# Tuning a minibinder against a Ciona MD-2-related protein

Our target was the MD-2-related lipid-recognition domain-containing protein of Ciona intestinalis: MKIFFILLLVINPIYTRSPMPKSLVVVDCEPRSRLSISVSPDPLVYKKPFEITVKAWAIFKYKEAWGKFDIWWGKGPGNTTRLFSGQGSLCGKTGYKCNGRIGAFLFINQKEVATQIPFPGFYNASFSVYSNNGRRLLCGRLQVPVIEKP

We started from this 83-residue minibinder: MTLKELFANWRIDPWAEKDAVKIFRLNPPSIEIALRMAEGAVKYGLPEMAETTLEVYLRVNGPDNKEAKEALKKVRELVKAKQ

Let's look at the site, which was mostly strands and loops. The binder's first helix and the following loop lay against target F69, the stretch from L83 to L90, and Q110. Its second helix covered target W73, T81 and F119, its third reached P118, and its fourth met F84.

Every structure here, and every gain, loss or tie, was computed rather than measured. Mutations always refer to the binder.

## Round 1: D13E+A20L

The D13E+A20L variant, set against the starting design, was predicted to be a weaker binder. Binder D13, in the loop, had hydrogen-bonded to target S85, while A20, in helix 2, had no consistent contact. The variant could not be placed reliably on the target, and this round alone couldn't tell us which mutation was responsible.

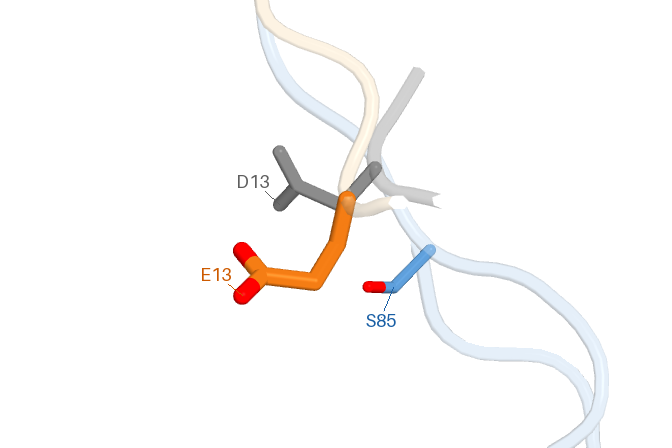
D13E beside target S85, with the old side chain in gray, the new one in orange and target residues in blue. In every panel, a dashed line is a polar contact in that particular model; only those that persist from model to model count as bonds in the text.

## Round 2: K22P

Versus the starting design, still the best so far, K22P was probably a much weaker binder. K22, in helix 2, had rested on target T81 and hydrogen-bonded to it. No trustworthy complex emerged. Proline lacks both lysine's reach and a backbone NH, so it may have cost that contact and distorted the helix too.

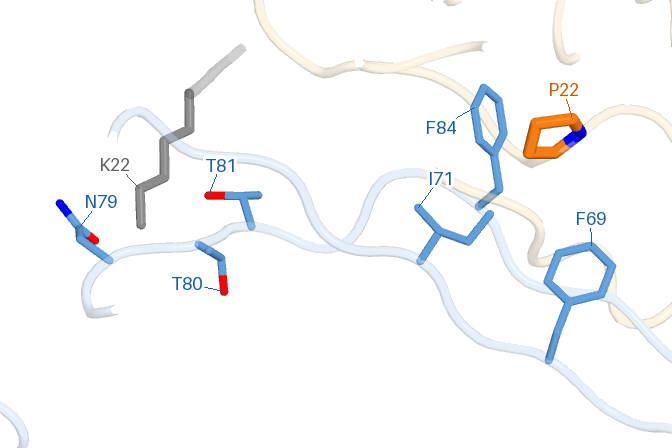
K22P, laid onto the earlier pose, near target N79, T80, T81 and F84.

## Round 3: N9Q+K22N

With N9Q+K22N applied, predicted binding fell steeply. The binder's loop residue N9 had only grazed target G92, K93 and T94, and the variant's placement was uncertain. Asparagine is short and a poor helix former, so it may have been unable to replace K22 on target T81, though N9Q could also have contributed.

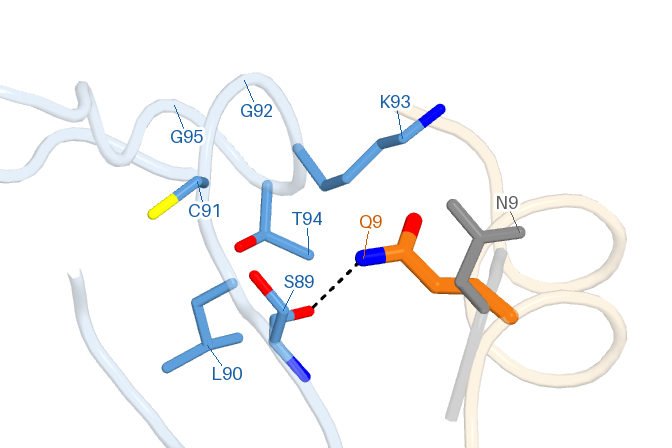
N9Q beside the target segment from S89 to G95.

## Round 4: M49E

The M49E variant was expected to bind far less strongly. M49, in helix 4, had leaned on target F84, and with glutamate the binder found no convincing position. A carboxylate against an aromatic face gives up water and gets little back, which plausibly explains the loss.

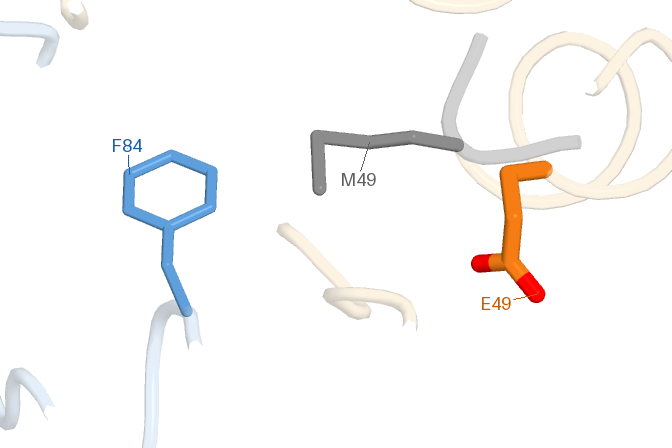
M49E, laid onto the earlier pose, with target F84.

## Round 5: I33F

Set against the best design so far, I33F was predicted to be a much weaker binder. I33, in helix 3, had just brushed target Y46 and P118, and the variant had no dependable binding position. Such light contacts don't explain the drop; perhaps the ring crowded the interface or the binder's own helices.

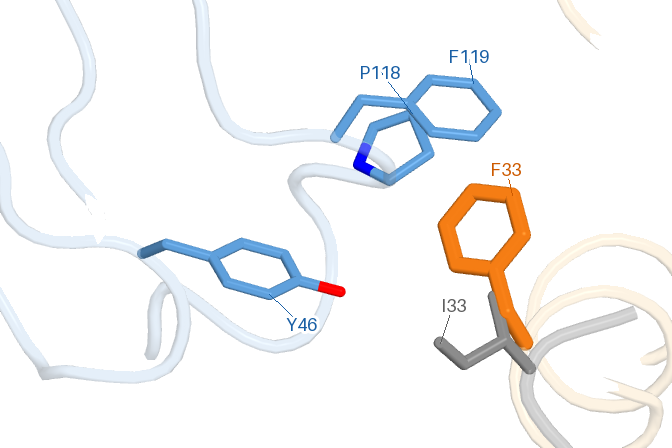
I33F, laid onto the earlier pose, near target Y46, P118 and F119.

## Round 6: D13E+M49F

Versus the best design so far, D13E+M49F was probably the stronger binder, and we carried both mutations forward. Binder E13 kept the backbone hydrogen bond with target S85, while trading aspartate's additional hydrogen bond for packing against that serine. Binder F49 sat on target F84, as methionine had. Ring against ring is an attractive explanation, but the two mutations arrived together, so neither could claim the gain.

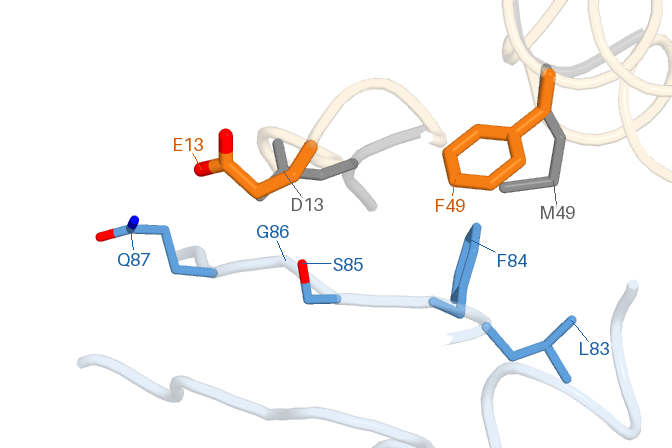
D13E+M49F with the target strand from L83 to Q87.

## Round 7: W10T+D19S

When W10T+D19S was applied to that new design, computed binding dropped sharply. W10, in the binder's loop, had spread across target G67, F69 and G86 through L90, and hydrogen-bonded to the S89 backbone. D19, in helix 2, had rested on target T81. The variant gave no reliable complex. Glycines leave a flat surface that a ring can cover and threonine cannot, so I suspect W10T, although D19S was not tested separately.

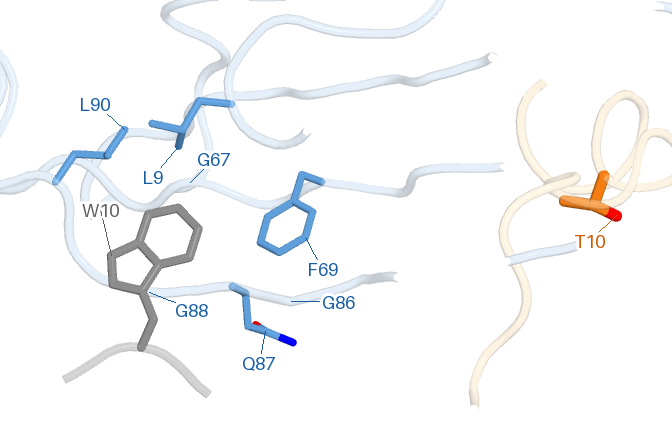
W10T, laid onto the earlier pose, near target G67, F69, G86, Q87, G88 and L90.

## Round 8: D19Q+R36S

The D19Q+R36S variant was predicted to bind much less strongly. Binder Q19 left target T81 and merely skimmed R82. In helix 3, R36 had lightly touched target K47 and Q116, whereas serine held no lasting contact. The whole binder shifted, and its K22 also stopped packing on T81. That loosening of helix 2 may explain the loss, but either mutation could have triggered it.

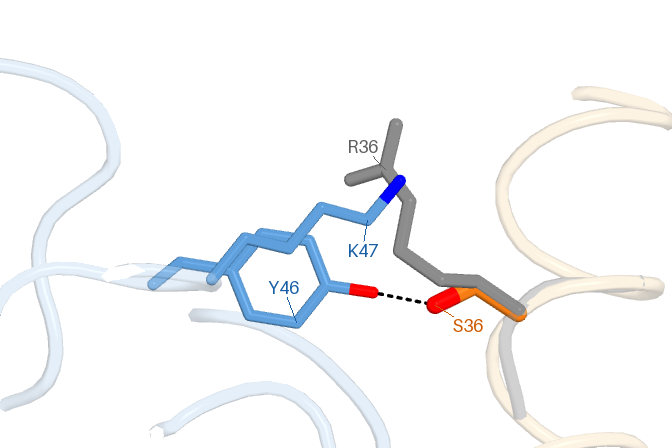
R36S near target Y46 and K47, with the old binder laid onto the new pose.

## Round 9: R11A+Y44V

Set against the best design so far, R11A+Y44V was modelled as a weaker binder. Loop position 11 kept its backbone hydrogen bond with target Q87, which needs no arginine side chain. Position 44, in helix 3, had no stable target contact before or after. The contacts therefore left this decline unexplained.

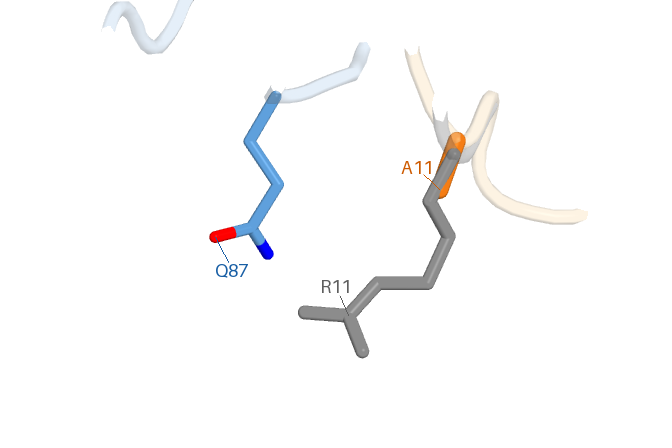
R11A beside target Q87.

## Round 10: I33V+F49M

Versus the best design so far, I33V+F49M was probably far weaker. Binder position 33 moved its packing from target K47 to F119, and the restored M49 still met target F84. Binder E32 gained a salt bridge with target K47, and binder R36 a hydrogen bond to target Y46. However, binder D19 came off target T81, and binder L26 lost its backbone hydrogen bond to target K75.

Notice that new polar contacts did not guarantee a better design. The result fitted a preference for phenylalanine at 49, but I33V clouded that comparison.

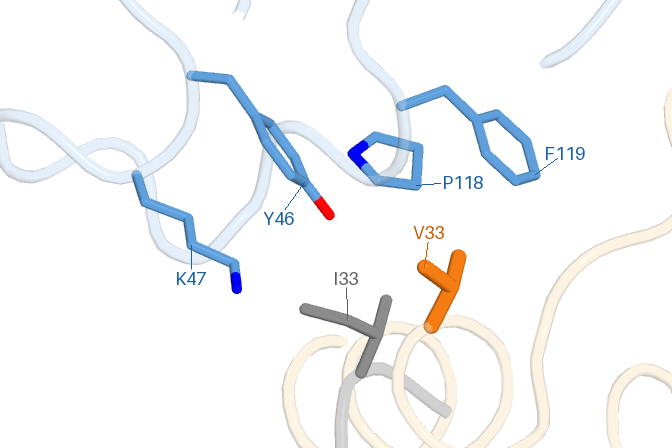
I33V among target Y46, K47, P118 and F119.

## Round 11: L6F

With L6F applied, predicted binding stayed about flat, and we kept leucine. L6, in helix 1, had been in marginal contact with target L90. Phenylalanine found no regular partner, and binder W10 stopped packing on target G86. The extra bulk apparently had nothing useful to cover.

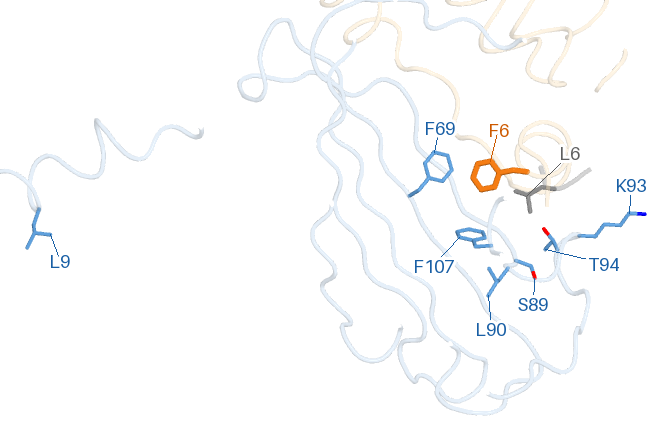
L6F with target residues including F69, S89, L90, K93 and T94.

## Round 12: R11Q+R36L

The R11Q+R36L variant was expected to bind far less strongly, and its position on the target was unresolved. Binder R11 had paired with target Q87 through the backbone, and binder R36 had only grazed target K47 and Q116. Those contacts don't account for so large a fall. Both rounds that replaced R11 fared worse, but each carried a second mutation.

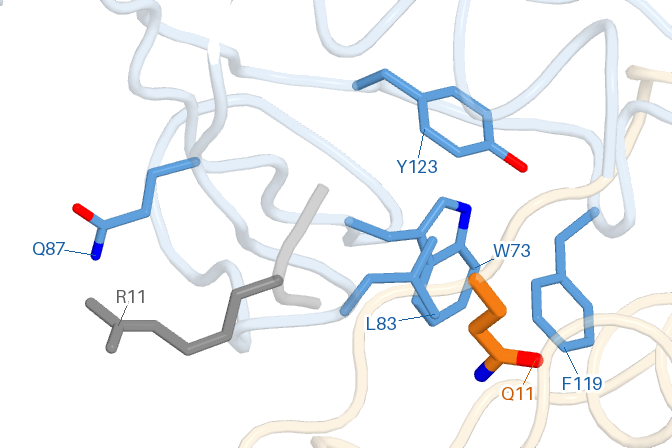
R11Q, laid onto the earlier pose, with target residues including L83 and Q87.

## Round 13: K22Q+G40S

Set against the best design so far, K22Q+G40S was predicted to be a weaker binder. Where binder K22 had packed and hydrogen-bonded, glutamine scarcely reached target T81, and binder D19 lost its hold there too. S40, in helix 3, added only a faint touch on target Q116. Together with proline and asparagine, this suggested that lysine's long side chain suits T81, though only proline was tried alone.

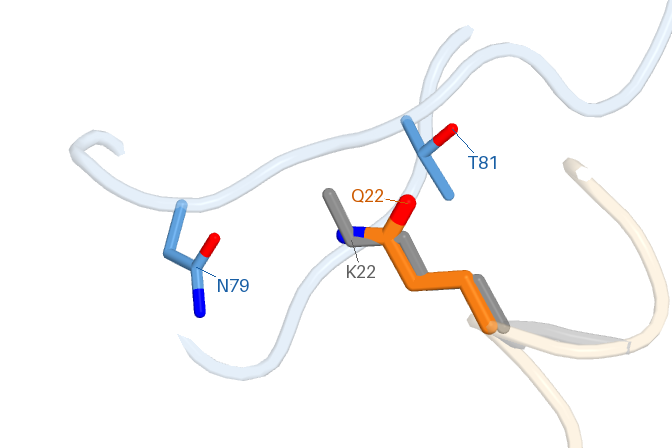
K22Q beside target N79 and T81.

## Round 14: L6Q+W10S

Versus the best design so far, L6Q+W10S was probably much weaker, with no credible complex. Binder L6 had been peripheral, near target L90, whereas W10 had covered the broad patch around target F69 and G88. As in round 7, a small polar residue at position 10 presumably left that patch bare, although L6Q may have added to the damage.

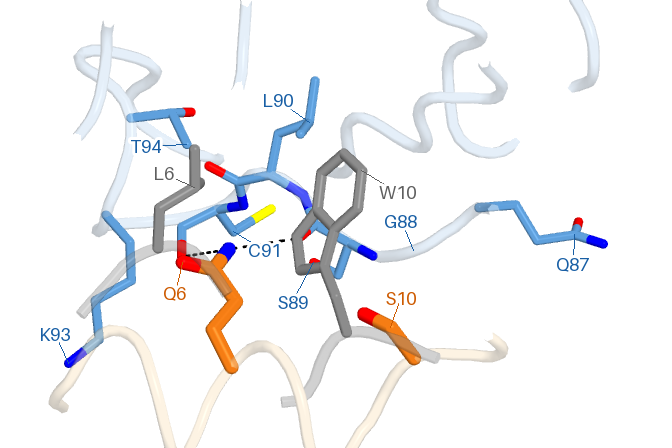
L6Q+W10S near target Q87 through C91, K93 and T94.

## Round 15: W10F+N27Y

When W10F+N27Y was applied, predicted binding went up, and this became the best design so far. Binder F10 still covered target G67, F69, G86, Q87, G88 and L90, so the lost hydrogen bond to S89 was evidently dispensable here. In the loop after helix 2, Y27 kept asparagine's contacts with target W73 and F119 and also reached P120. Binder L3, meanwhile, stopped packing on target Q110.

Tyrosine is a natural partner for aromatic rings and proline, but we couldn't divide the credit between the two mutations.

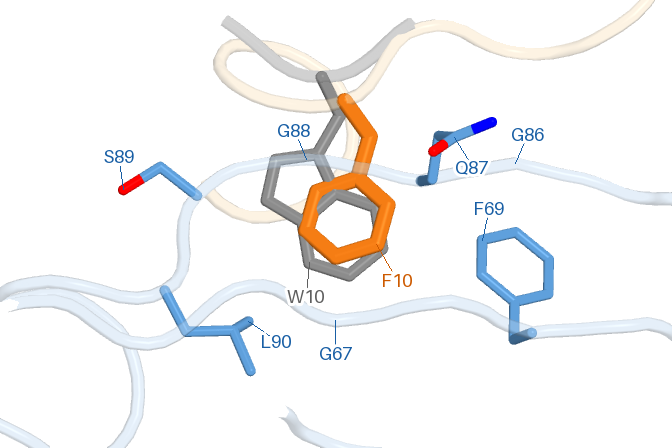
W10F against target G67, F69 and G86 through L90.

## Round 16: R36M

The R36M variant was predicted to bind more strongly, and we kept it. In the preceding design, binder R36 had only brushed target T115; methionine settled against both T115 and Q116. Farther away, binder T2 and L3 packed on target Q110, and L3 regained a backbone hydrogen bond to it.

A flexible, uncharged chain may fit this short target helix better. Serine and leucine had fared badly here, but only alongside other mutations.

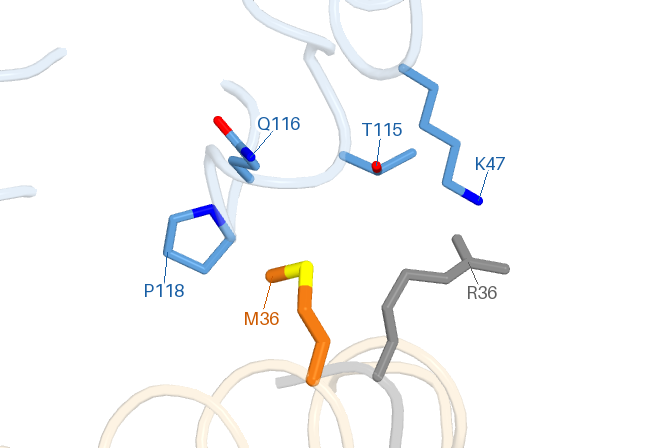
R36M with target K47, T115, Q116 and P118.

## Round 17: A20L

Set against the best design so far, A20L was predicted to be a far weaker binder. Neither alanine nor leucine kept a steady contact with the target. Binder W15 and Y27 picked up target R82 and K75, respectively, while binder T2 left target Q110 and binder L26 left target W73. Leucine may have crowded the binder internally and displaced helix 2. That would also fit round 1, since D13E later appeared in an improved design.

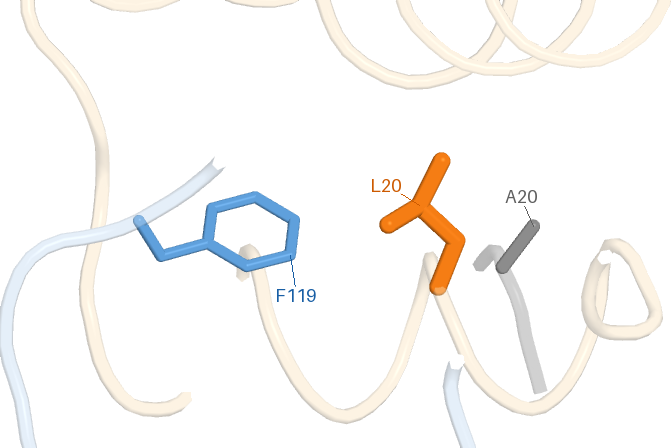
A20L with target F119.

## The final design and what the target wants

The best design overall came from round 16 and carried W10F+D13E+N27Y+R36M+M49F. It was predicted to bind far better than the start, with a confidently modelled interface: MTLKELFANFRIEPWAEKDAVKIFRLYPPSIEIALMMAEGAVKYGLPEFAETTLEVYLRVNGPDNKEAKEALKKVRELVKAKQ

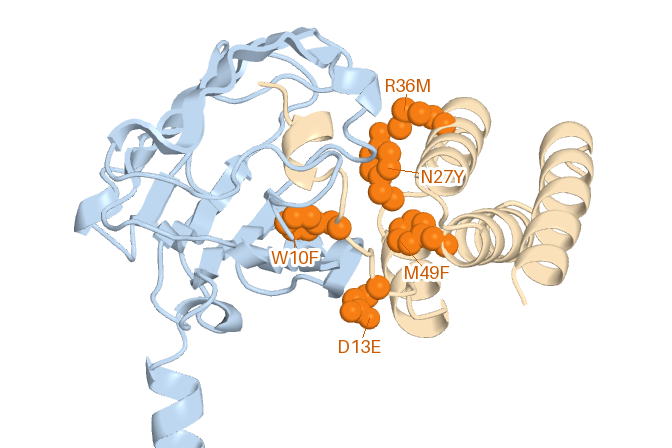
The final complex, with the target in pale blue, the binder in pale orange and side chains that differ from the start as orange spheres.

So what should you take home? The predictions favor broad nonpolar coverage, aligned by backbone hydrogen bonds. They favor an aromatic ring at binder position 10, over target F69 and the glycine-rich strand, and a hydrophobic residue at 49, against target F84. Phenylalanine filled both roles in the best design.

Around target W73 and P118 through P120, they favor keeping binder I23, F24, L26 and M37, which were never varied, with tyrosine at 27. They also favor binder D19 and K22 on target T81, and methionine at 36 on target T115 and Q116, the only gain traced to a single mutation. Backbone hydrogen bonds joined binder positions 3, 11, 13 and 26 to target Q110, Q87, S85 and K75, respectively.

The predictions argue against small polar residues at binder position 10, glutamate at 49, proline or shorter amides at 22, phenylalanine at 33 and leucine at 20. That last position made no consistent target contact, yet the predictions still favor keeping it small.